User: The target is an archaeal NusA-like transcription termination signal-binding factor, possibly just one domain of it.

Target sequence: MVRIKLDTDSLRFVGLFESVTGARVKDCIVGNNKIIFVVEEGQAGLAIGRRGSNIVALQNKLNKKVEVIEFSQDPVKFASNIFHPAKLGRSYVSTDSSGNSILHLSPESDKGLVKSKFKYATQLIKRYHNITIVRLT

Starting nanobody, numbered sequentially rather than by an antibody scheme: QVQLVQSGGGLVQAGGSLRLSCAASVRNFRIVLMGWYRQAPGKQRELVADILKNGIAYYADSGKGRFTISRDNAKNTVYLQMNRLKPEDTAVYYCHAWLKKNAPTNAWGQGTQVTVSS

Here is the predicted structure of the unmutated complex.
Amino acid sequence: MVRIKLDTDSLRFVGLFESVTGARVKDCIVGNNKIIFVVEEGQAGLAIGRRGSNIVALQNKLNKKVEVIEFSQDPVKFASNIFHPAKLGRSYVSTDSSGNSILHLSPESDKGLVKSKFKYATQLIKRYHNITIVRLT
Amino acid sequence: QVQLVQSGGGLVQAGGSLRLSCAASVRNFRIVLMGWYRQAPGKQRELVADILKNGIAYYADSGKGRFTISRDNAKNTVYLQMNRLKPEDTAVYYCHAWLKKNAPTNAWGQGTQVTVSS
Repeated sequence: MVRIKLDTDSLRFVGLFESVTGARVKDCIVGNNKIIFVVEEGQAGLAIGRRGSNIVALQNKLNKKVEVIEFSQDPVKFASNIFHPAKLGRSYVSTDSSGNSILHLSPESDKGLVKSKFKYATQLIKRYHNITIVRLT
Repeated sequence: QVQLVQSGGGLVQAGGSLRLSCAASVRNFRIVLMGWYRQAPGKQRELVADILKNGIAYYADSGKGRFTISRDNAKNTVYLQMNRLKPEDTAVYYCHAWLKKNAPTNAWGQGTQVTVSS
């Protein structure tokens, strides 16, 4: 399921991205100097293009940094995709006594990057998955 | 290859209207986006408006509310309707197409002068 902001800028960004890359956008998050595209599972390579050519072209056209995140139906894999290039070690989902679904993440590299993205990653994970709590362990 | 042929333009009094036209002849490329840029003397070329194949249009602030971009997909032609023209709109207007075969690439029309007198 694709989530797209309805404002004019978001619709244009999604349209440009899909037309250039052939990848299908699931979500588009627009920041001040950066646009994040969440693409359908299996489509990150299509989105990036050979040697990153699609991303370079989009960045030049939009005069913004462009980041691509591949969606996954597996919340552990999705977290790994969000935090790339940081490596996550053993990560898993559990359920507590109150019925909360908890995603446990174990950063193995680039812990500063993981911490800097954590709040944003948590919001994105909760948007697409039945995860109540995201924890760094 | 790619050829963008522009028509329209010219001299008009302030408050008047002009319609620019650009027909694309394209072989072996997909047209991702078409639009219009302009360049006044001593200034950098700037985006005016562009439009996707599906009809989603974008307008730079300078022409928002006064300019309308449209396209005829059957003719590979885009139009820029410019209303309530101001002397500040005086520039050479360039048709632009953003194309894809392997890597994205840009194509430009020959340019047309628009002059708005007071």

Where is the site?

Model: It is mostly helical, spanning target residues Thr8 to Val20 and Ser53 to Lys61, with Arg50 on a loop. All structures and outcomes here come from computational prediction, not from an assay.

User: The first round changes binder Ala57 to Pro in CDR2, plus Lys100 to Tyr and Thr105 to Val in CDR3. Does predicted binding survive intact?

Model: Yes, and it improves, so this becomes the working design. Lys100 lies against target Val20 and hydrogen-bonds to its backbone. Tyr100 keeps the packing, reaches target Ala57 and hydrogen-bonds to target Asn54, plausibly suiting a partly nonpolar, partly polar patch. Pro57 only grazes target Arg12, and position 105 makes no lasting contact. No single substitution can take the credit.

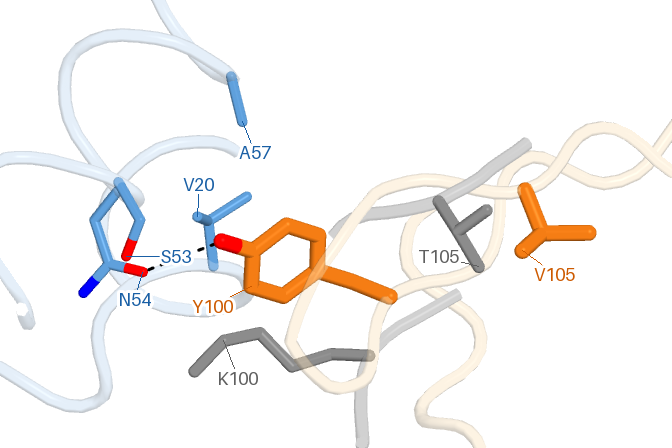
Lys100 to Tyr and Thr105 to Val with target Val20, Ser53, Asn54 and Ala57, showing old side chains in gray, new in orange and target residues in blue. Each close-up shows one of several predicted models, with close polar atoms joined by dashes; some don't hold up in repeat predictions, and the text doesn't count them.

User: Is Val32 to Phe in CDR1, with Tyr100 to Leu, an upgrade?

Model: No, a large predicted downgrade, with no reliable binding mode. Val32 rests on target Ser19, where a ring may not fit, and leucine cannot make tyrosine's hydrogen bond to target Asn54. Either could be responsible.

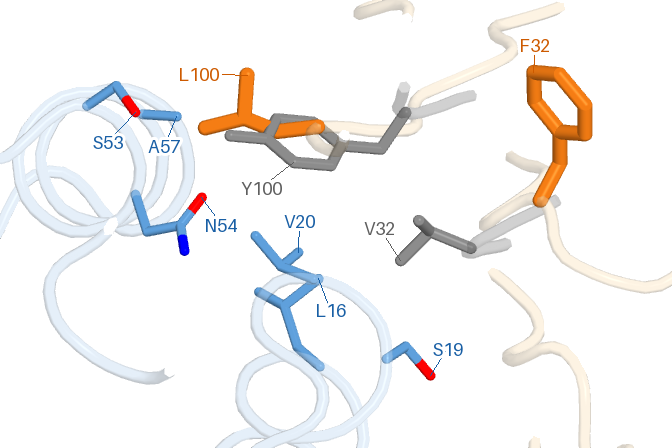
Tyr100 to Leu and Val32 to Phe, with target Leu16, Ser19, Val20 and Asn54.

User: Does Asn106 to Ser in CDR3 raise, lower or preserve predicted binding?

Model: It lowers it. Neither side chain touches the target consistently, and binder Leu52 and Trp98 even gain packing, so the contacts don't explain the drop.

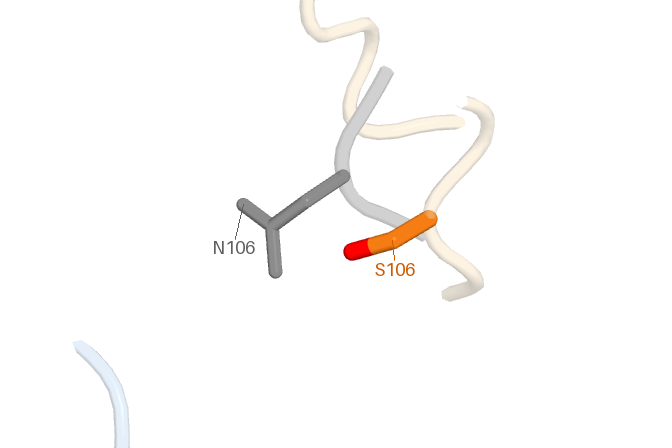
Asn106 to Ser, with no target residue close enough to draw.

User: Is Leu52 to Gln with Ile56 to Phe, both in CDR2, an upgrade or a downgrade?

Model: A downgrade, as modelled. Leu52 packs against target Arg12 and Leu16; glutamine hydrogen-bonds to their backbones and lies against target Gly15 and Leu16. Phe56 spreads over target Thr8, Leu11 and Arg12 but loses isoleucine's backbone hydrogen bond to Arg12. Burying a polar amide may cost more than its bonds repay, though the effects aren't separated.

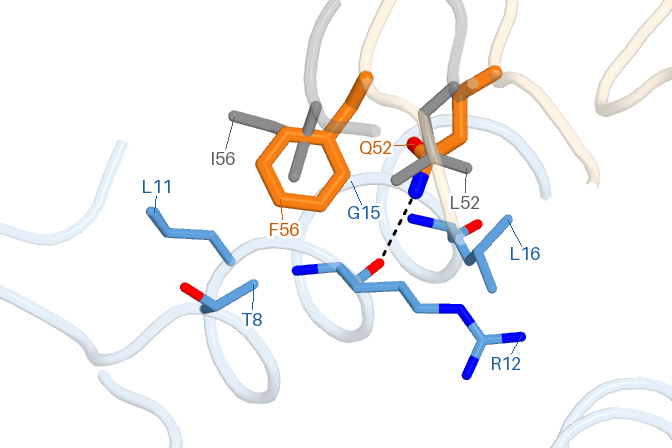
Leu52 to Gln and Ile56 to Phe, with target Thr8, Leu11, Arg12, Gly15 and Leu16.

User: Suppose I order binder Pro57 to Ala, Trp98 to Phe and Tyr100 to Lys. Should I expect better or worse binding?

Model: Neither, it's predicted to be about the same, and the working design stays. Lys100 regains its bond to the target's Val20 backbone, while binder Ala57 just brushes target Thr8. Phe98, in CDR3, keeps tryptophan's packing on target Leu16, Val20 and Lys61 and adds target Ala57. Binder Tyr37 and Asp50 now bond to Lys61, but binder Arg30 and Ile56 lose hydrogen bonds, so gains and losses may cancel.

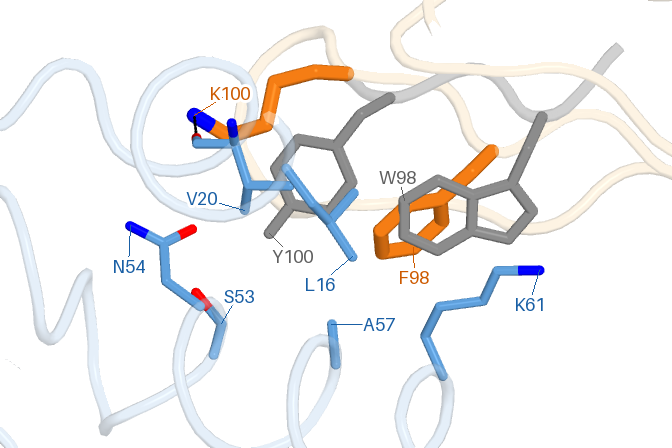
Trp98 to Phe and Tyr100 to Lys, with target Leu16, Val20, Asn54, Ala57 and Lys61.

User: Does predicted binding survive Ile56 to Phe alone?

Model: No, it weakens. The ring packs on target Leu11 and Arg12, but the backbone hydrogen bond to Arg12 disappears, and binder Leu52 shifts from Arg12 to target Gly15. In this setting, the added surface apparently fails to repay the looser hold on Arg12.

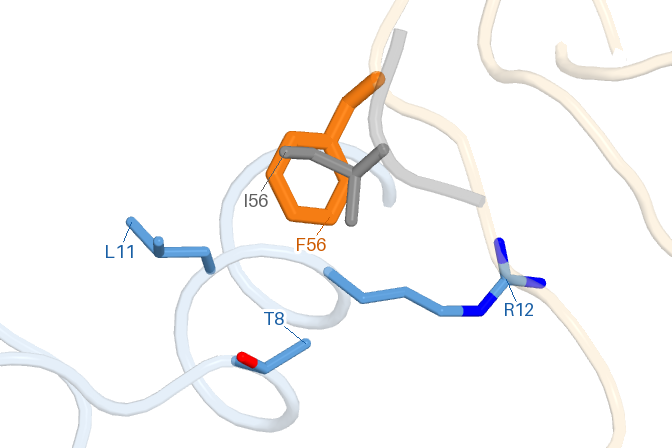
Ile56 to Phe, with target Thr8, Leu11 and Arg12.

User: Is Arg30 to Asn in CDR1, with Leu52 to Ser, an upgrade?

Model: No, a steep predicted downgrade, with no dependable placement. Arg30 hydrogen-bonds to the backbone of target Ser19 and Val20, which asparagine may be too short to reach. Serine also offers little to replace leucine's nonpolar cover of target Leu16.

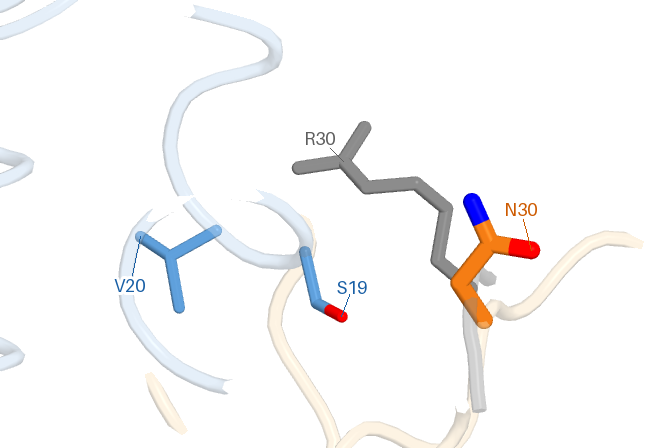
Arg30 to Asn, with target Ser19 and Val20.

User: Does Leu52 to Ala with Tyr100 to His raise, lower or preserve predicted binding?

Model: It lowers it sharply, leaving the complex uncertain. Alanine probably leaves a gap over target Leu16, while the smaller, more polar histidine may not span target Val20 and Asn54 as tyrosine does.

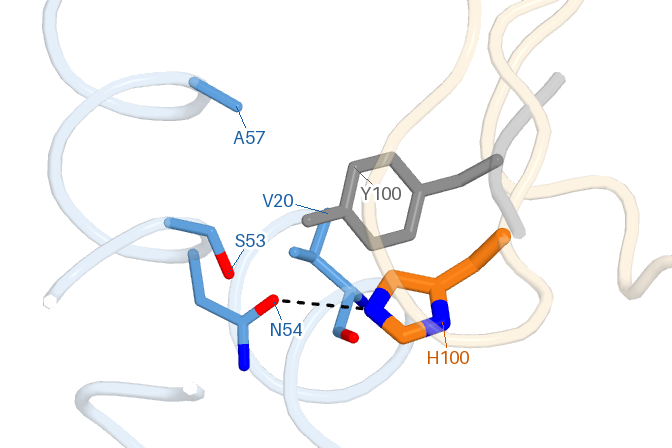
Tyr100 to His, with target Val20, Ser53, Asn54 and Ala57.

User: Take Leu33 to Ile in CDR1, with binder Asp50 to Asn and Tyr58 to Gly in CDR2. Upgrade or downgrade?

Model: A major predicted downgrade, without a trustworthy binding mode. Asp50 forms a salt bridge with target Arg12, and Tyr58 packs against that arginine. Removing both charge and ring likely leaves it poorly held. Leu33 only skims target Arg12 and Lys61, though its part isn't isolated.

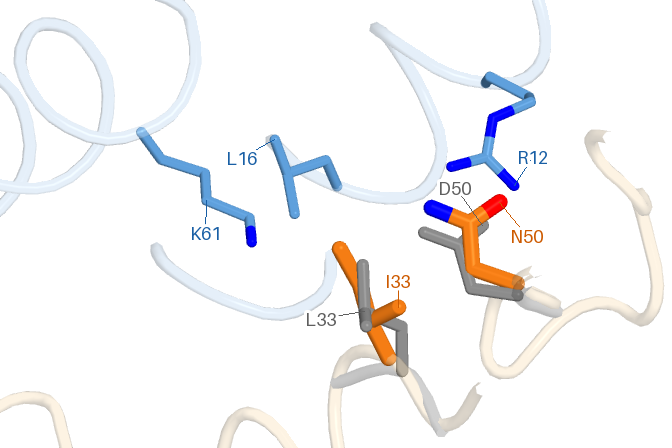
Leu33 to Ile and Asp50 to Asn, laid onto the earlier design's pose, with target Arg12, Leu16 and Lys61.

User: If I order Trp98 to Leu, should I expect better or worse binding?

Model: Better; predicted binding improves, and this becomes the working design. Tryptophan packs on target Leu16, Val20 and Lys61, whereas leucine only grazes the first two. Lys61 gains a hydrogen bond from framework Tyr37 and a salt bridge from binder Asp50, although binder Leu52 and Ile56 lose their hold on target Arg12. Less bulk may let Lys61 reach these partners. The same bonds appear with Phe98, in a combination that brings no net gain.

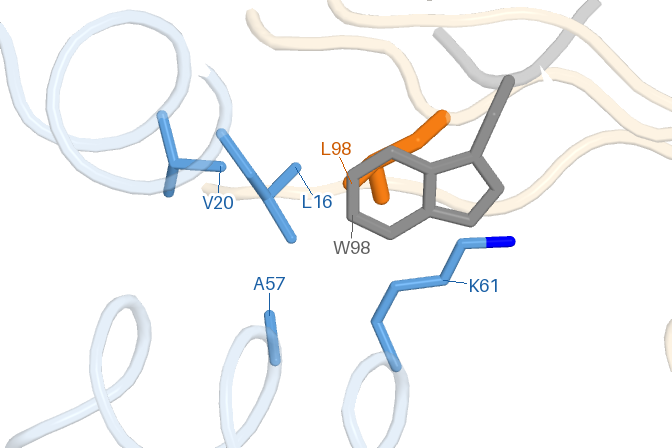
Trp98 to Leu, with target Leu16, Val20, Ala57 and Lys61.

User: Does predicted binding survive Ile56 to Phe together with Asn102 to Asp in CDR3?

Model: Yes, and it improves, so both join the working design. Ile56 now scarcely reaches target Leu11, while phenylalanine packs on Leu11 and target Arg12. Unlike before, there is no backbone hydrogen bond to lose, which may explain the different result. Asp102 makes a faint new contact with target Arg50, so charge attraction could also contribute.

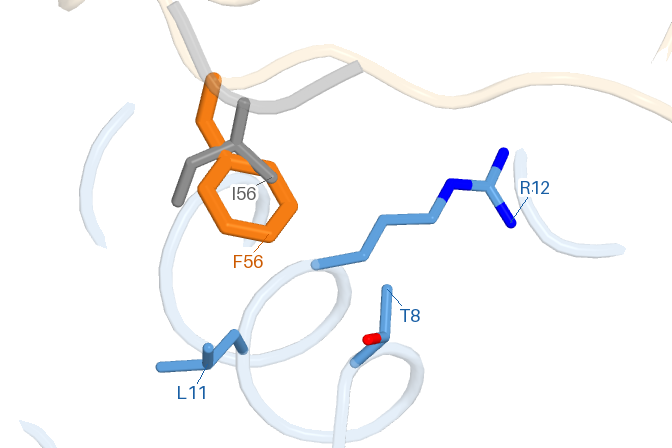
Ile56 to Phe, with target Thr8, Leu11 and Arg12.

User: Is binder Arg30 to Met, Asp50 to Asn and Tyr58 to Glu an upgrade?

Model: No, a severe predicted downgrade, with no convincing complex. Methionine cannot donate arginine's hydrogen bonds to the target's Ser19 and Val20 backbone, and asparagine cannot form salt bridges with target Arg12 and Lys61. Glu58 offers a negative charge but gives up the ring against Arg12.

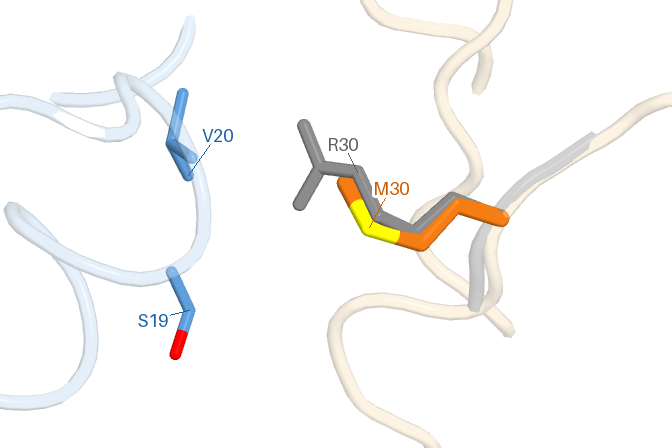
Arg30 to Met, laid onto the earlier design's pose, with target Ser19 and Val20.

User: Do Leu52 to Asp, Leu98 to Met and Tyr100 to His raise, lower or preserve predicted binding?

Model: They lower it greatly, and the placement becomes unreliable. Aspartate would put a charge against target Gly15 and Leu16, where leucine packs, and histidine may disturb the contacts with target Val20 and Asn54. Methionine looks milder, since Leu98 makes little contact, but the blame can't be divided.

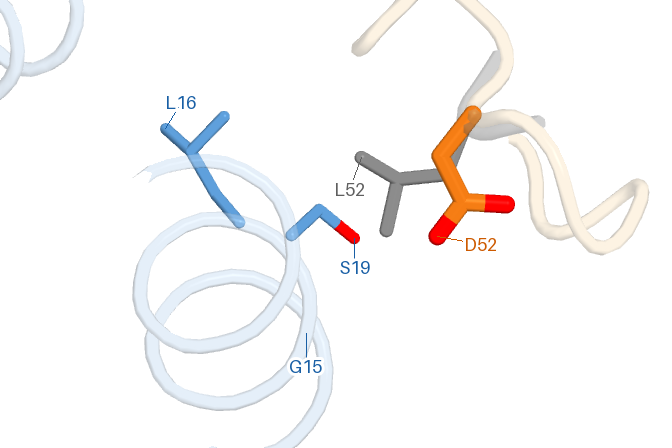
Leu52 to Asp, laid onto the earlier design's pose, with target Gly15, Leu16 and Ser19.

User: Is Phe56 to Ile, with Pro104 to Glu in CDR3, an upgrade or a downgrade?

Model: A large predicted downgrade, with no credible binding mode. Isoleucine gives up the ring on target Leu11 and Arg12, but earlier designs tolerate it. Suspicion therefore leans toward losing Pro104, which sits against target Ser53, Asn54 and Ala57 and may stiffen the loop.

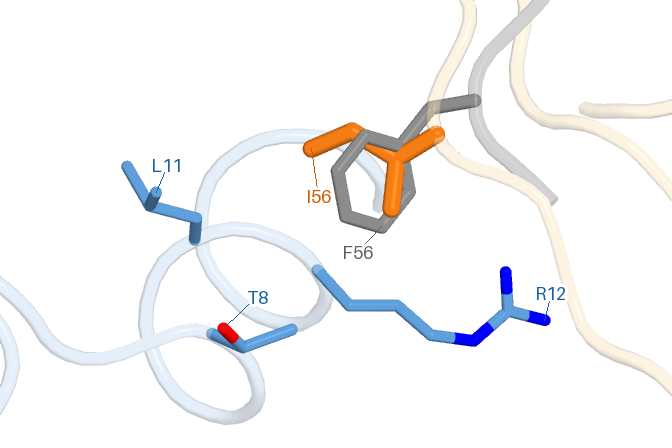
Phe56 to Ile, with target Thr8, Leu11 and Arg12.

User: If I order Tyr58 to Ala, Tyr100 to Thr and Pro104 to Leu, should I expect better or worse binding?

Model: Far worse; predicted binding drops and the pose is unresolved. Alanine removes the ring from target Arg12, threonine is probably too short to span target Val20 and Asn54, and leucine may not fit proline's place on the helix. Their separate effects are unknown.

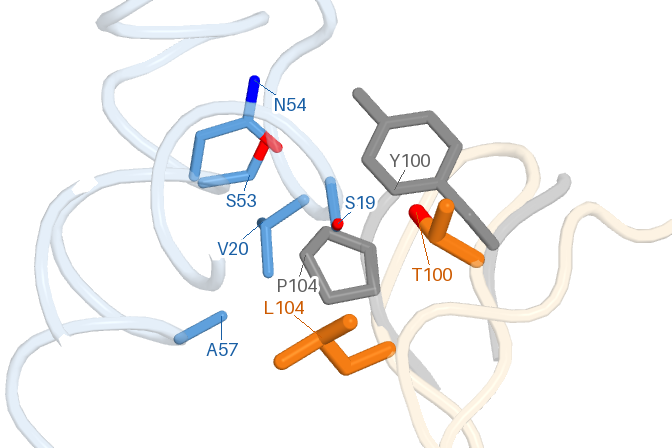
Pro104 to Leu and Tyr100 to Thr, with target Val20, Ser53, Asn54 and Ala57.

User: Which design comes out best?

Model: The one carrying Phe56, Pro57, Leu98, Tyr100, Asp102 and Val105. It is predicted to bind far better than the starting nanobody, with a confidently modelled interface.

Final sequence: QVQLVQSGGGLVQAGGSLRLSCAASVRNFRIVLMGWYRQAPGKQRELVADILKNGFPYYADSGKGRFTISRDNAKNTVYLQMNRLKPEDTAVYYCHALLYKDAPVNAWGQGTQVTVSS

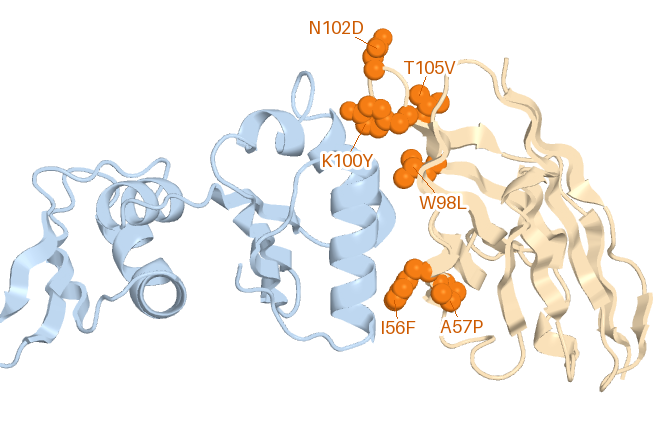
The final complex, with the target pale blue, the binder pale orange and side chains that differ from the start as orange spheres.

User: What does this target want from a binder?

Model: The predictions favor an acid at binder position 50 between target Arg12 and Lys61, with binder Tyr58 against the arginine and Tyr37 bonding to the lysine. They also favor a long hydrogen-bond donor, Arg30, reaching the target's Ser19 and Val20 backbone.

For packing, they favor modest nonpolar side chains: binder Val32 on target Ser19 and Val20, Leu52 on target Gly15 and Leu16, and Pro104 against target Ser53, Asn54 and Ala57. At binder position 98, leucine beats tryptophan. Position 100 seems to suit a long side chain that both packs and hydrogen-bonds, such as tyrosine or lysine. Phe56 is favored only alongside Leu98 and Asp102.

They argue against neutralizing binder Asp50, putting small or polar residues at 52, and replacing Arg30, Tyr58 or Pro104, though that evidence comes from combined substitutions. Binder Asn106 is also best kept, despite having no steady contact.